Side-chain substitutions in a nanobody against an EthD domain protein

The target is an EthD domain-containing protein from a Gammaproteobacteria bacterium.

Target sequence: MLGFAHGQMVTGRHSSRQDMSMIRYINCIRKRADISIEEFREYWCGAEYRELLDRVAGYYQATRYSRNLTLRVEMGDRLISDRGMDEPYDGTLEFYWESARQLATLYDSEEAKALAEQLNKYQGEFIDIARSTAFFTENEAE

Starting nanobody, numbered sequentially along the chain: DVQLQESGGGLVQAGGSLRLSCAASGSTDGIYEMGWWRQAPGKEREFVARIEIMEPPKLADSVKGRFTISIDSAENTLALQMNRLKPEDTAVYYCFAAGRREYWGQGTQVTVSS

Structure prediction before any mutation:
């Protein structure tokens, strides 16, 4: 759904055969220290979070998103001890656009502000925001 | 490519207000951030304010409560409302956008007299 607040919308869809690159928003997150991993998973996998993420994806016209949990396996400890890597994140939230053309122009509309505030508030219930990070990537063409 | 053009700069007395605008033209697909930076003579360019997807707007601590960043949907422009201006706000103000590349405007001079 493109555009949204202006009535036009921009529901332009790009042929995936014509696009050679993918844009991602990647949010690497750490669990709040004061909750259990089980409580964190209830938030992370819950329907309320999914419903909010569905609205965010629709507003920004992402083709999909994924919520990924870090596997808690012995290899993570070995990477820290053997290679000096930092503590792994607890999961990632990723939004995907098949091309730059799918990203709508930024809007400072009431809906955009409300979604951002809702997302930040909800994540604060279980994510340590100050120890988390987010960034955009573009895949390289081979 | 994207071209950014600022307007609205000028000379104003301390305590006054100015509104800067930034028009974006060209291929604006994939822009995920727009914002304002400023540079005073002899100093490094510093962050002022931004709007980006997924996040609430952000302002630098030095301008919080005095400046507001917004999109003017009637004109399709990024705006910076600057109130209660101080001499230390004197600088060239640059519009910034990020997408597949980083884009900068040419800058607009803001001068705040005592």
């Amino acid at each position: 759904m493109l555009g949204f607040a202006h009535g036009q919308m921009v529901t332009g869809r790009h042929s995936s055969r014509q696009d050679m690159s993918m844009i991602r928003y990647i949010n690497c997150i750490r669990k709040r220290a004061d909750i259990s991993i089980e409580e964190f998973r209830e938030y992370w996998c819950g329907a309320e979070y999914r419903e909010l993420l569905d609205r965010v994806a629709g507003y920004y016209q992402a083709t999909r998103y994924s919520r990924n949990l870090t596997l808690r396996v012995e290899m993570g400890d070995r990477l820290i001890s053997d290679r000096g890597m930092d503590e792994p994140y607890d999961g990632t939230l990723e939004f995907y656009w098949e091309s730059a053309r799918q990203l709508a122009t930024l809007y400072d509309s009431e809906e955009a502000k409300a979604l951002a505030e809702q997302l930040n508030k909800y994540q604060g219930e279980f994510i340590d925001i100050a120890r988390s990070t987010a960034f955009f990537t573009e895949n390289e063409a081979e | 490519d994207v071209q950014l053009q600022e307007s609205g700069g000028g000379l104003v007395q301390a305590g006054g207000s100015l509104r800067l605008s930034c028009a974006a033209s060209g291929s604006t697909d994939g822009i995920y951030e727009m914002g304002w930076w400023r540079q005073a003579p002899g100093k490094e360019r510093e962050f002022v304010a931004r709007i980006e997807i997924m996040e609430p707007p952000k302002l630098a601590d030095s301008v919080k409560g005095r400046f507001t960043i917004s999109i003017d949907s009637a004109e399709n422009t990024l705006a910076l409302q600057m109130n209660r201006l101080k001499p230390e706000d004197t600088a060239v103000y640059y519009c910034f956008a990020a997408g597949r590349r980083e884009y900068w405007g040419q800058g607009t001079q803001v001068t705040v007299s005592s």

All structures and effects described here come from computation, and none has been measured in the laboratory.

The first design makes the substitution R100N in the nanobody's CDR3, where the arginine lies against target E138 and forms a salt bridge with it. The change is predicted to weaken binding, so the starting sequence remains the current lead. No reliable bound structure emerges. A short, neutral asparagine cannot replace the charge pair, which probably explains the loss.

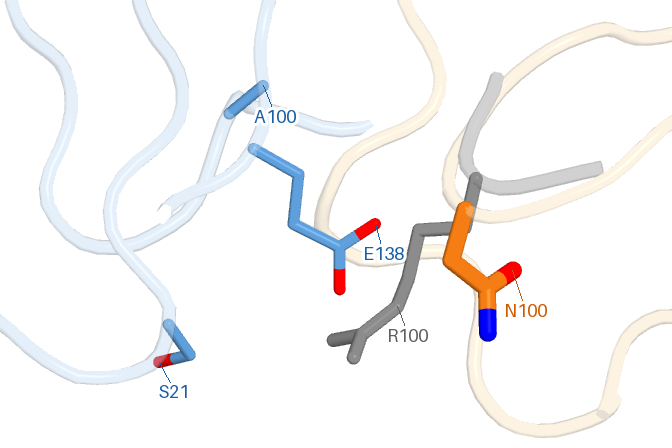
R100N near target S21, A100 and E138, with the old side chain in gray, the new one in orange and target residues in blue. Throughout, dashed lines are the polar contacts of just the one model drawn; some don't hold up in repeat predictions, and the text doesn't count them.

Y32K replaces a CDR1 tyrosine that rests on target F136. Computed binding goes down sharply, and the nanobody cannot be placed with confidence. A flexible, charged lysine is likely a poor substitute for a ring on this nonpolar surface.

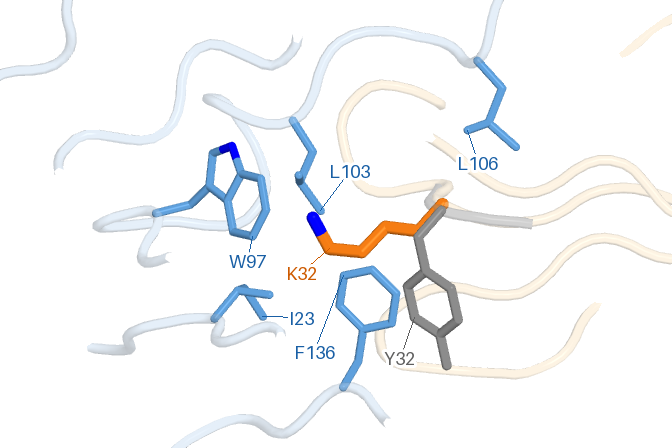
Y32K overlaid on the earlier pose, with target W97, L103, L106 and F136.

The next design combines D29S, G30W and I31L in CDR1. D29 lies against target R101, G30 shares a backbone hydrogen bond with target A100, and I31 grazes target A104. Together the substitutions are predicted to impair binding severely, and the position of the nanobody becomes uncertain. Tryptophan in place of glycine could crowd the closely approaching backbones, but its effect cannot be separated from the others.

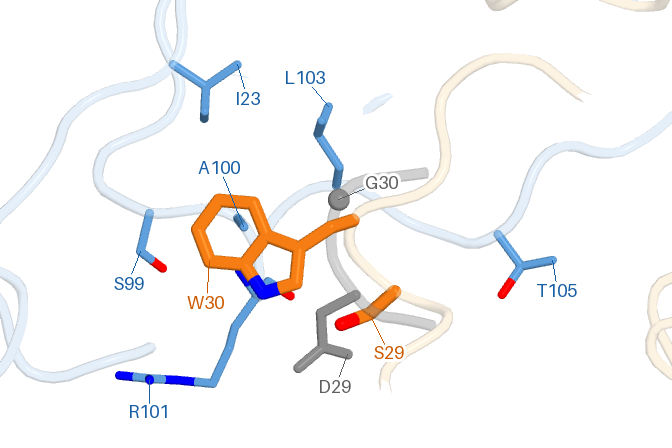
D29S and G30W overlaid on the earlier pose, with target A100, R101 and L103.

D29S is then made alone, changing only the neighbor of target R101. This design is also predicted to bind far more weakly, again without a dependable structure. The serine is thus enough to do serious harm, perhaps because it removes a negative charge beside the target's arginine.

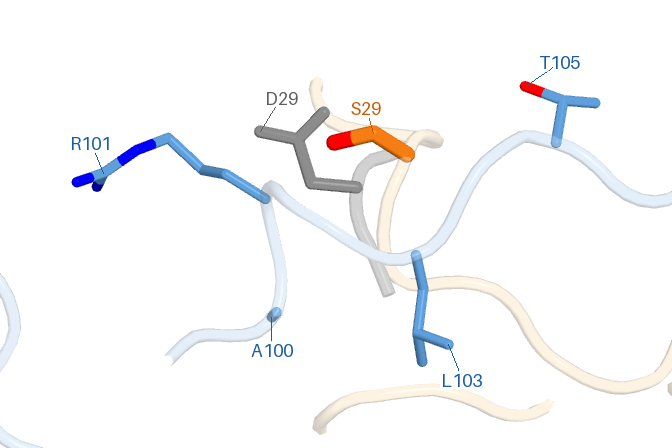
D29S overlaid on the earlier pose, with target A100, R101, L103 and T105.

T28R lengthens a CDR1 residue that only brushes target T105. Computed binding goes up, and this design becomes the current lead. The arginine makes light contact with target L103 and A104, while binder M34 now meets target L106. The benefit may come from a small resettling of the loop, since the arginine itself touches so little.

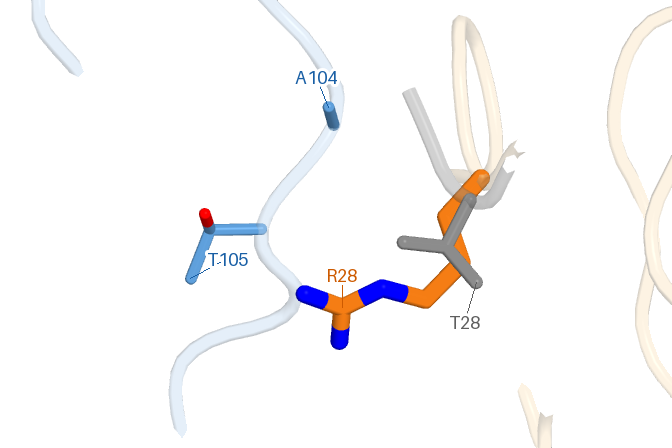
T28R beside target A104 and T105.

In CDR2, I51L alters an isoleucine that sits against target D108. The substitution is predicted to weaken binding greatly and is dropped. There is no trustworthy structure to show why, although moving the side chain's branch point may disturb the base of the loop.

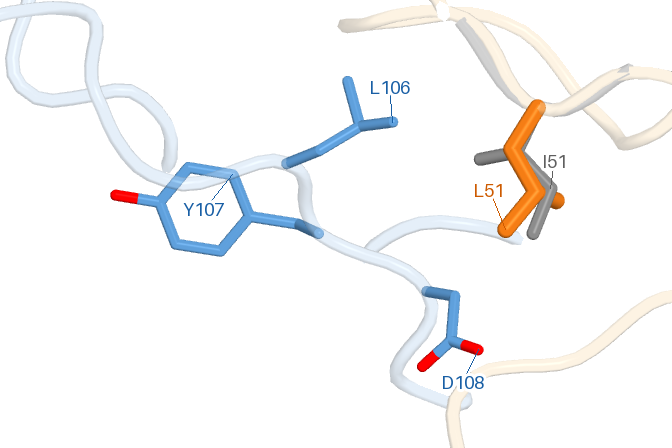
I51L overlaid on the earlier pose, with target L106, Y107 and D108.

Another design joins E52V and M54I in CDR2 with R100N in CDR3. In the current lead, E52 scarcely reaches target L106, and M54 lies among target Y25, V56, Y60, F95 and W97. R100 pairs with target E138 and hydrogen bonds to the backbone of target Q18. The combination is predicted to improve binding, and all three substitutions are carried forward.

V52 now rests on target F136. I54 keeps the methionine's partners except W97, which binder I53 takes up, and adds a backbone hydrogen bond to target Y60. Binder E55 regains a hydrogen bond to target Y25, P56 shifts from target E117 to N120, and I51 leaves target D108. N100 barely reaches the arginine's former partners. Since R100N alone is unfavorable in the starting sequence, better nonpolar packing by CDR2 plausibly outweighs the lost salt bridge, though no single substitution can take the credit.

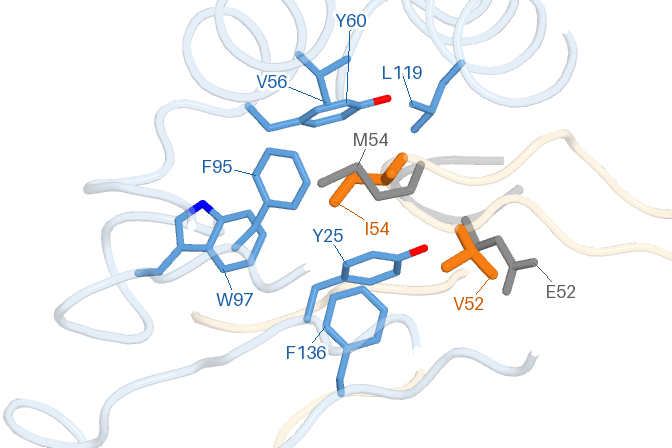
M54I and E52V among target Y25, V56, Y60, F95, W97 and F136.

E55W puts a large ring in place of the CDR2 glutamate that touches and hydrogen bonds to target Y25. The design is predicted to bind more weakly than the current lead. Tryptophan still hydrogen bonds to Y25 and also lies against target N120, so the contacts alone do not explain the decline.

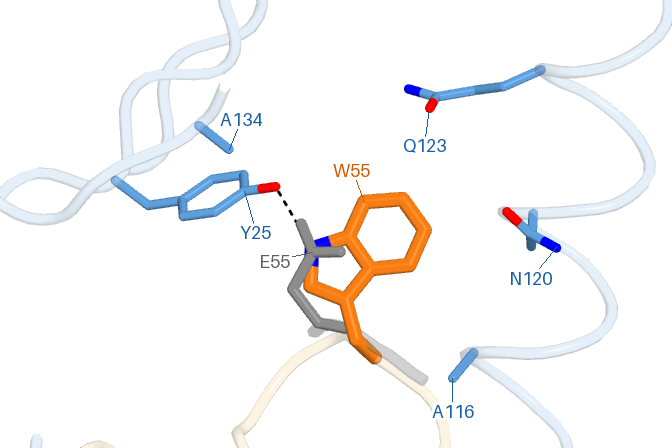
E55W with target Y25, A116, N120 and Q123.

E55A trims the same partner of target Y25 to a methyl group. Computed binding goes down, and the glutamate stays. Alanine loses the hydrogen bond and only skims target A116, while binder I71 gains contact with target Y107. Taken together, the two substitutions suggest that glutamate's charge or shape matters beyond the hydrogen bond itself.

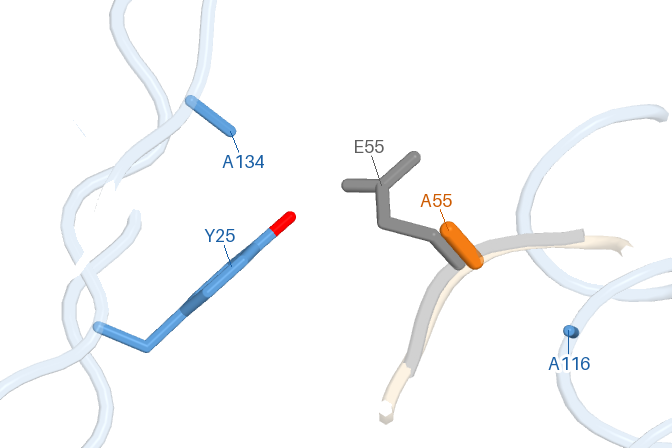
E55A with target Y25, A116 and A134.

I54M restores methionine where isoleucine contacts target Y25, V56, Y60 and F95. This is predicted to impair binding, so isoleucine is retained. In this model methionine loses V56 and the backbone hydrogen bond to Y60. The comparison isolates a preference for isoleucine, whose stiffer, branched side chain may sit more steadily in the aromatic pocket.

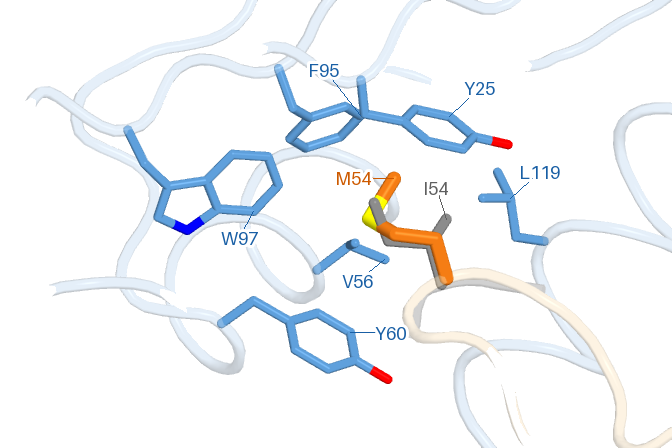
I54M among target Y25, V56, Y60, F95 and W97.

P57T exchanges a CDR2 proline that leans on target K113. The substitution is predicted to strengthen binding and becomes part of the current lead. Threonine makes no consistent contact with the target, so the gain has no direct explanation at the interface. Removing the proline ring may let the loop settle more comfortably.

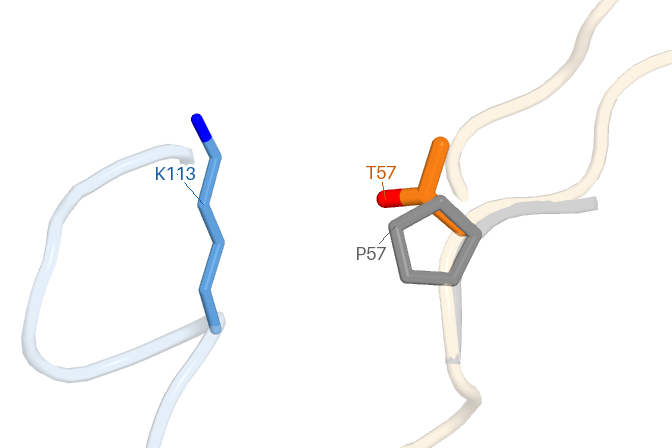
P57T beside target K113.

I53L changes a CDR2 residue surrounded by target Y60, W97, L103, L106 and F136. Computed binding falls, and the current lead stands. Leucine keeps Y60 and reaches target Y107 but loses the rest. Because the two side chains are isomers, this patch appears to select for shape as well as hydrophobicity.

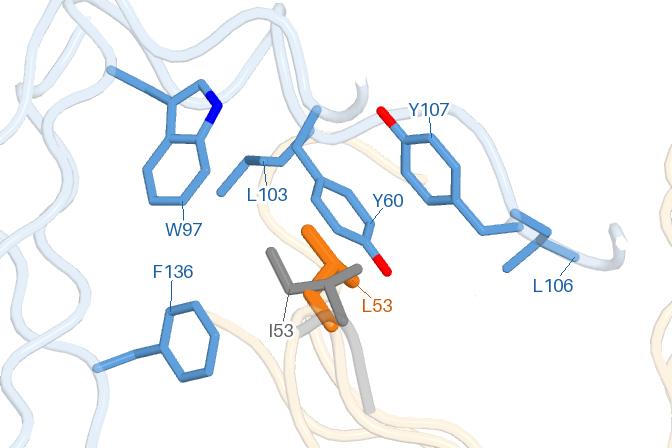
I53L among target Y60, W97, L103, L106, Y107 and F136.

Y32E places an acid where the CDR1 tyrosine meets target F136. It is predicted to weaken binding and is not kept. Glutamate still touches F136, and binder R28 gains a hydrogen bond to the backbone of target A104. With either charge unfavorable at position 32, an aromatic ring seems the better partner for the phenylalanine.

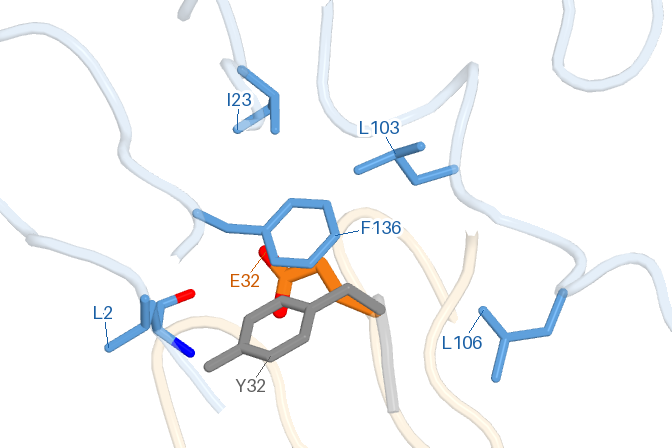
Y32E with target I23, L103, L106 and F136.

R28M, I31M and I54M are introduced together. In the current lead, R28 brushes target L103 and A104, I31 shares a backbone hydrogen bond with L103, and I54 occupies the pocket at target Y25, V56, Y60 and F95. The design is predicted to bind much more weakly and is set aside. M28 grazes A104, and M31 loses the hydrogen bond. M54 keeps the pocket contacts and makes a backbone hydrogen bond to Y60, which I54 by now lacks. A loosened CDR1 may add to the cost of I54M, but the individual shares are unknown.

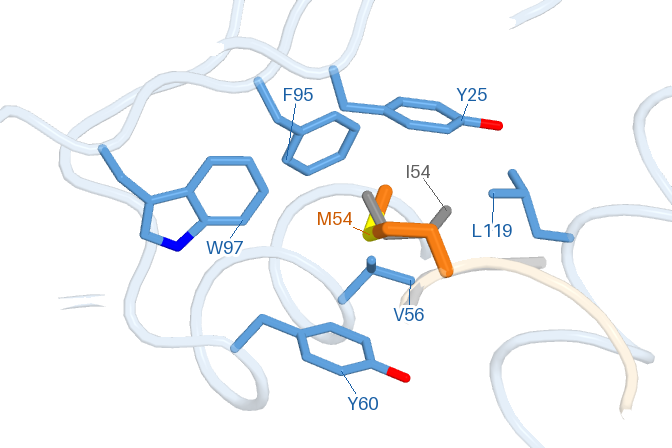
I54M, from the design with R28M and I31M, among target Y25, V56, Y60 and F95.

R28T, I54M and N100R return three positions to their starting residues. R28 and I54 have the contacts just described, while N100 only just reaches target E138. Computed binding drops steeply, leaving the current lead unchanged. R100 recovers its salt bridge and M54 adds target W97, but T28 has no lasting contact and binder G30 loses a backbone hydrogen bond with target L103. The recovered contacts apparently cannot offset a less well seated CDR1 and the loss of isoleucine.

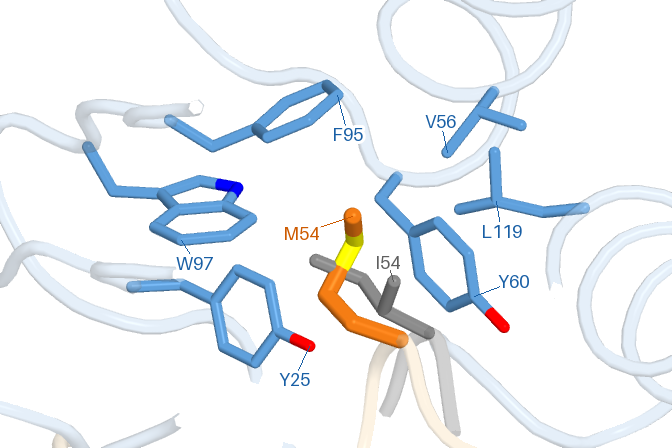
I54M, from the design with R28T and N100R, among target Y25, V56, Y60, F95 and W97.

The best design overall carries T28R, E52V, M54I, P57T and R100N. It is predicted to bind far more tightly than the starting nanobody, and its interface is modelled with confidence.

Final sequence: DVQLQESGGGLVQAGGSLRLSCAASGSRDGIYEMGWWRQAPGKEREFVARIVIIEPTKLADSVKGRFTISIDSAENTLALQMNRLKPEDTAVYYCFAAGNREYWGQGTQVTVSS

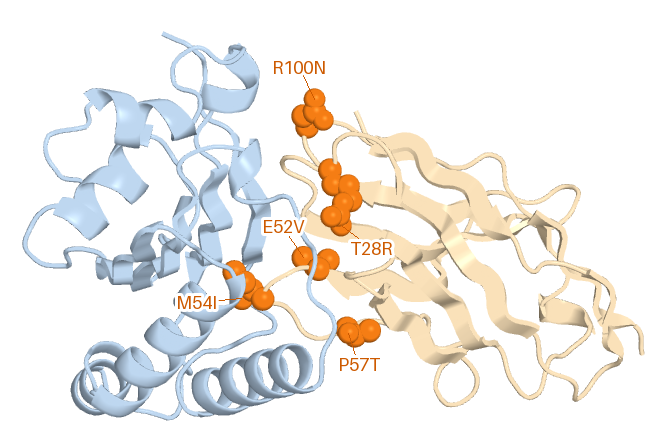
The final complex, with the target in pale blue, the nanobody in pale orange and side chains that differ from the start as orange spheres.

For this target, the predictions favor a nonpolar, branched core in CDR2. Binder I53 spans target Y60, W97, L103, L106 and F136, while I54 fits among target Y25, V56, Y60 and F95. Binder V52 and the aromatic Y32 cover target F136, and E55 supplies a polar partner for target Y25. In CDR1, the models favor D29 beside target R101, with G30 and I31 pairing their backbones with the target's at A100 and L103. Binder M34, I51 and framework I71 extend the interface over target L106 and D108. Arginine at binder position 28 and threonine at 57 help despite little direct contact, and the CDR3 salt bridge appears dispensable once CDR2 is repacked.

The predictions argue against charge at binder position 32, serine at 29, tryptophan or alanine at 55, and changes that disturb the CDR1 backbone pairing. They also disfavor seemingly conservative replacements of isoleucine, whether leucine at 51 or 53 or methionine at 54.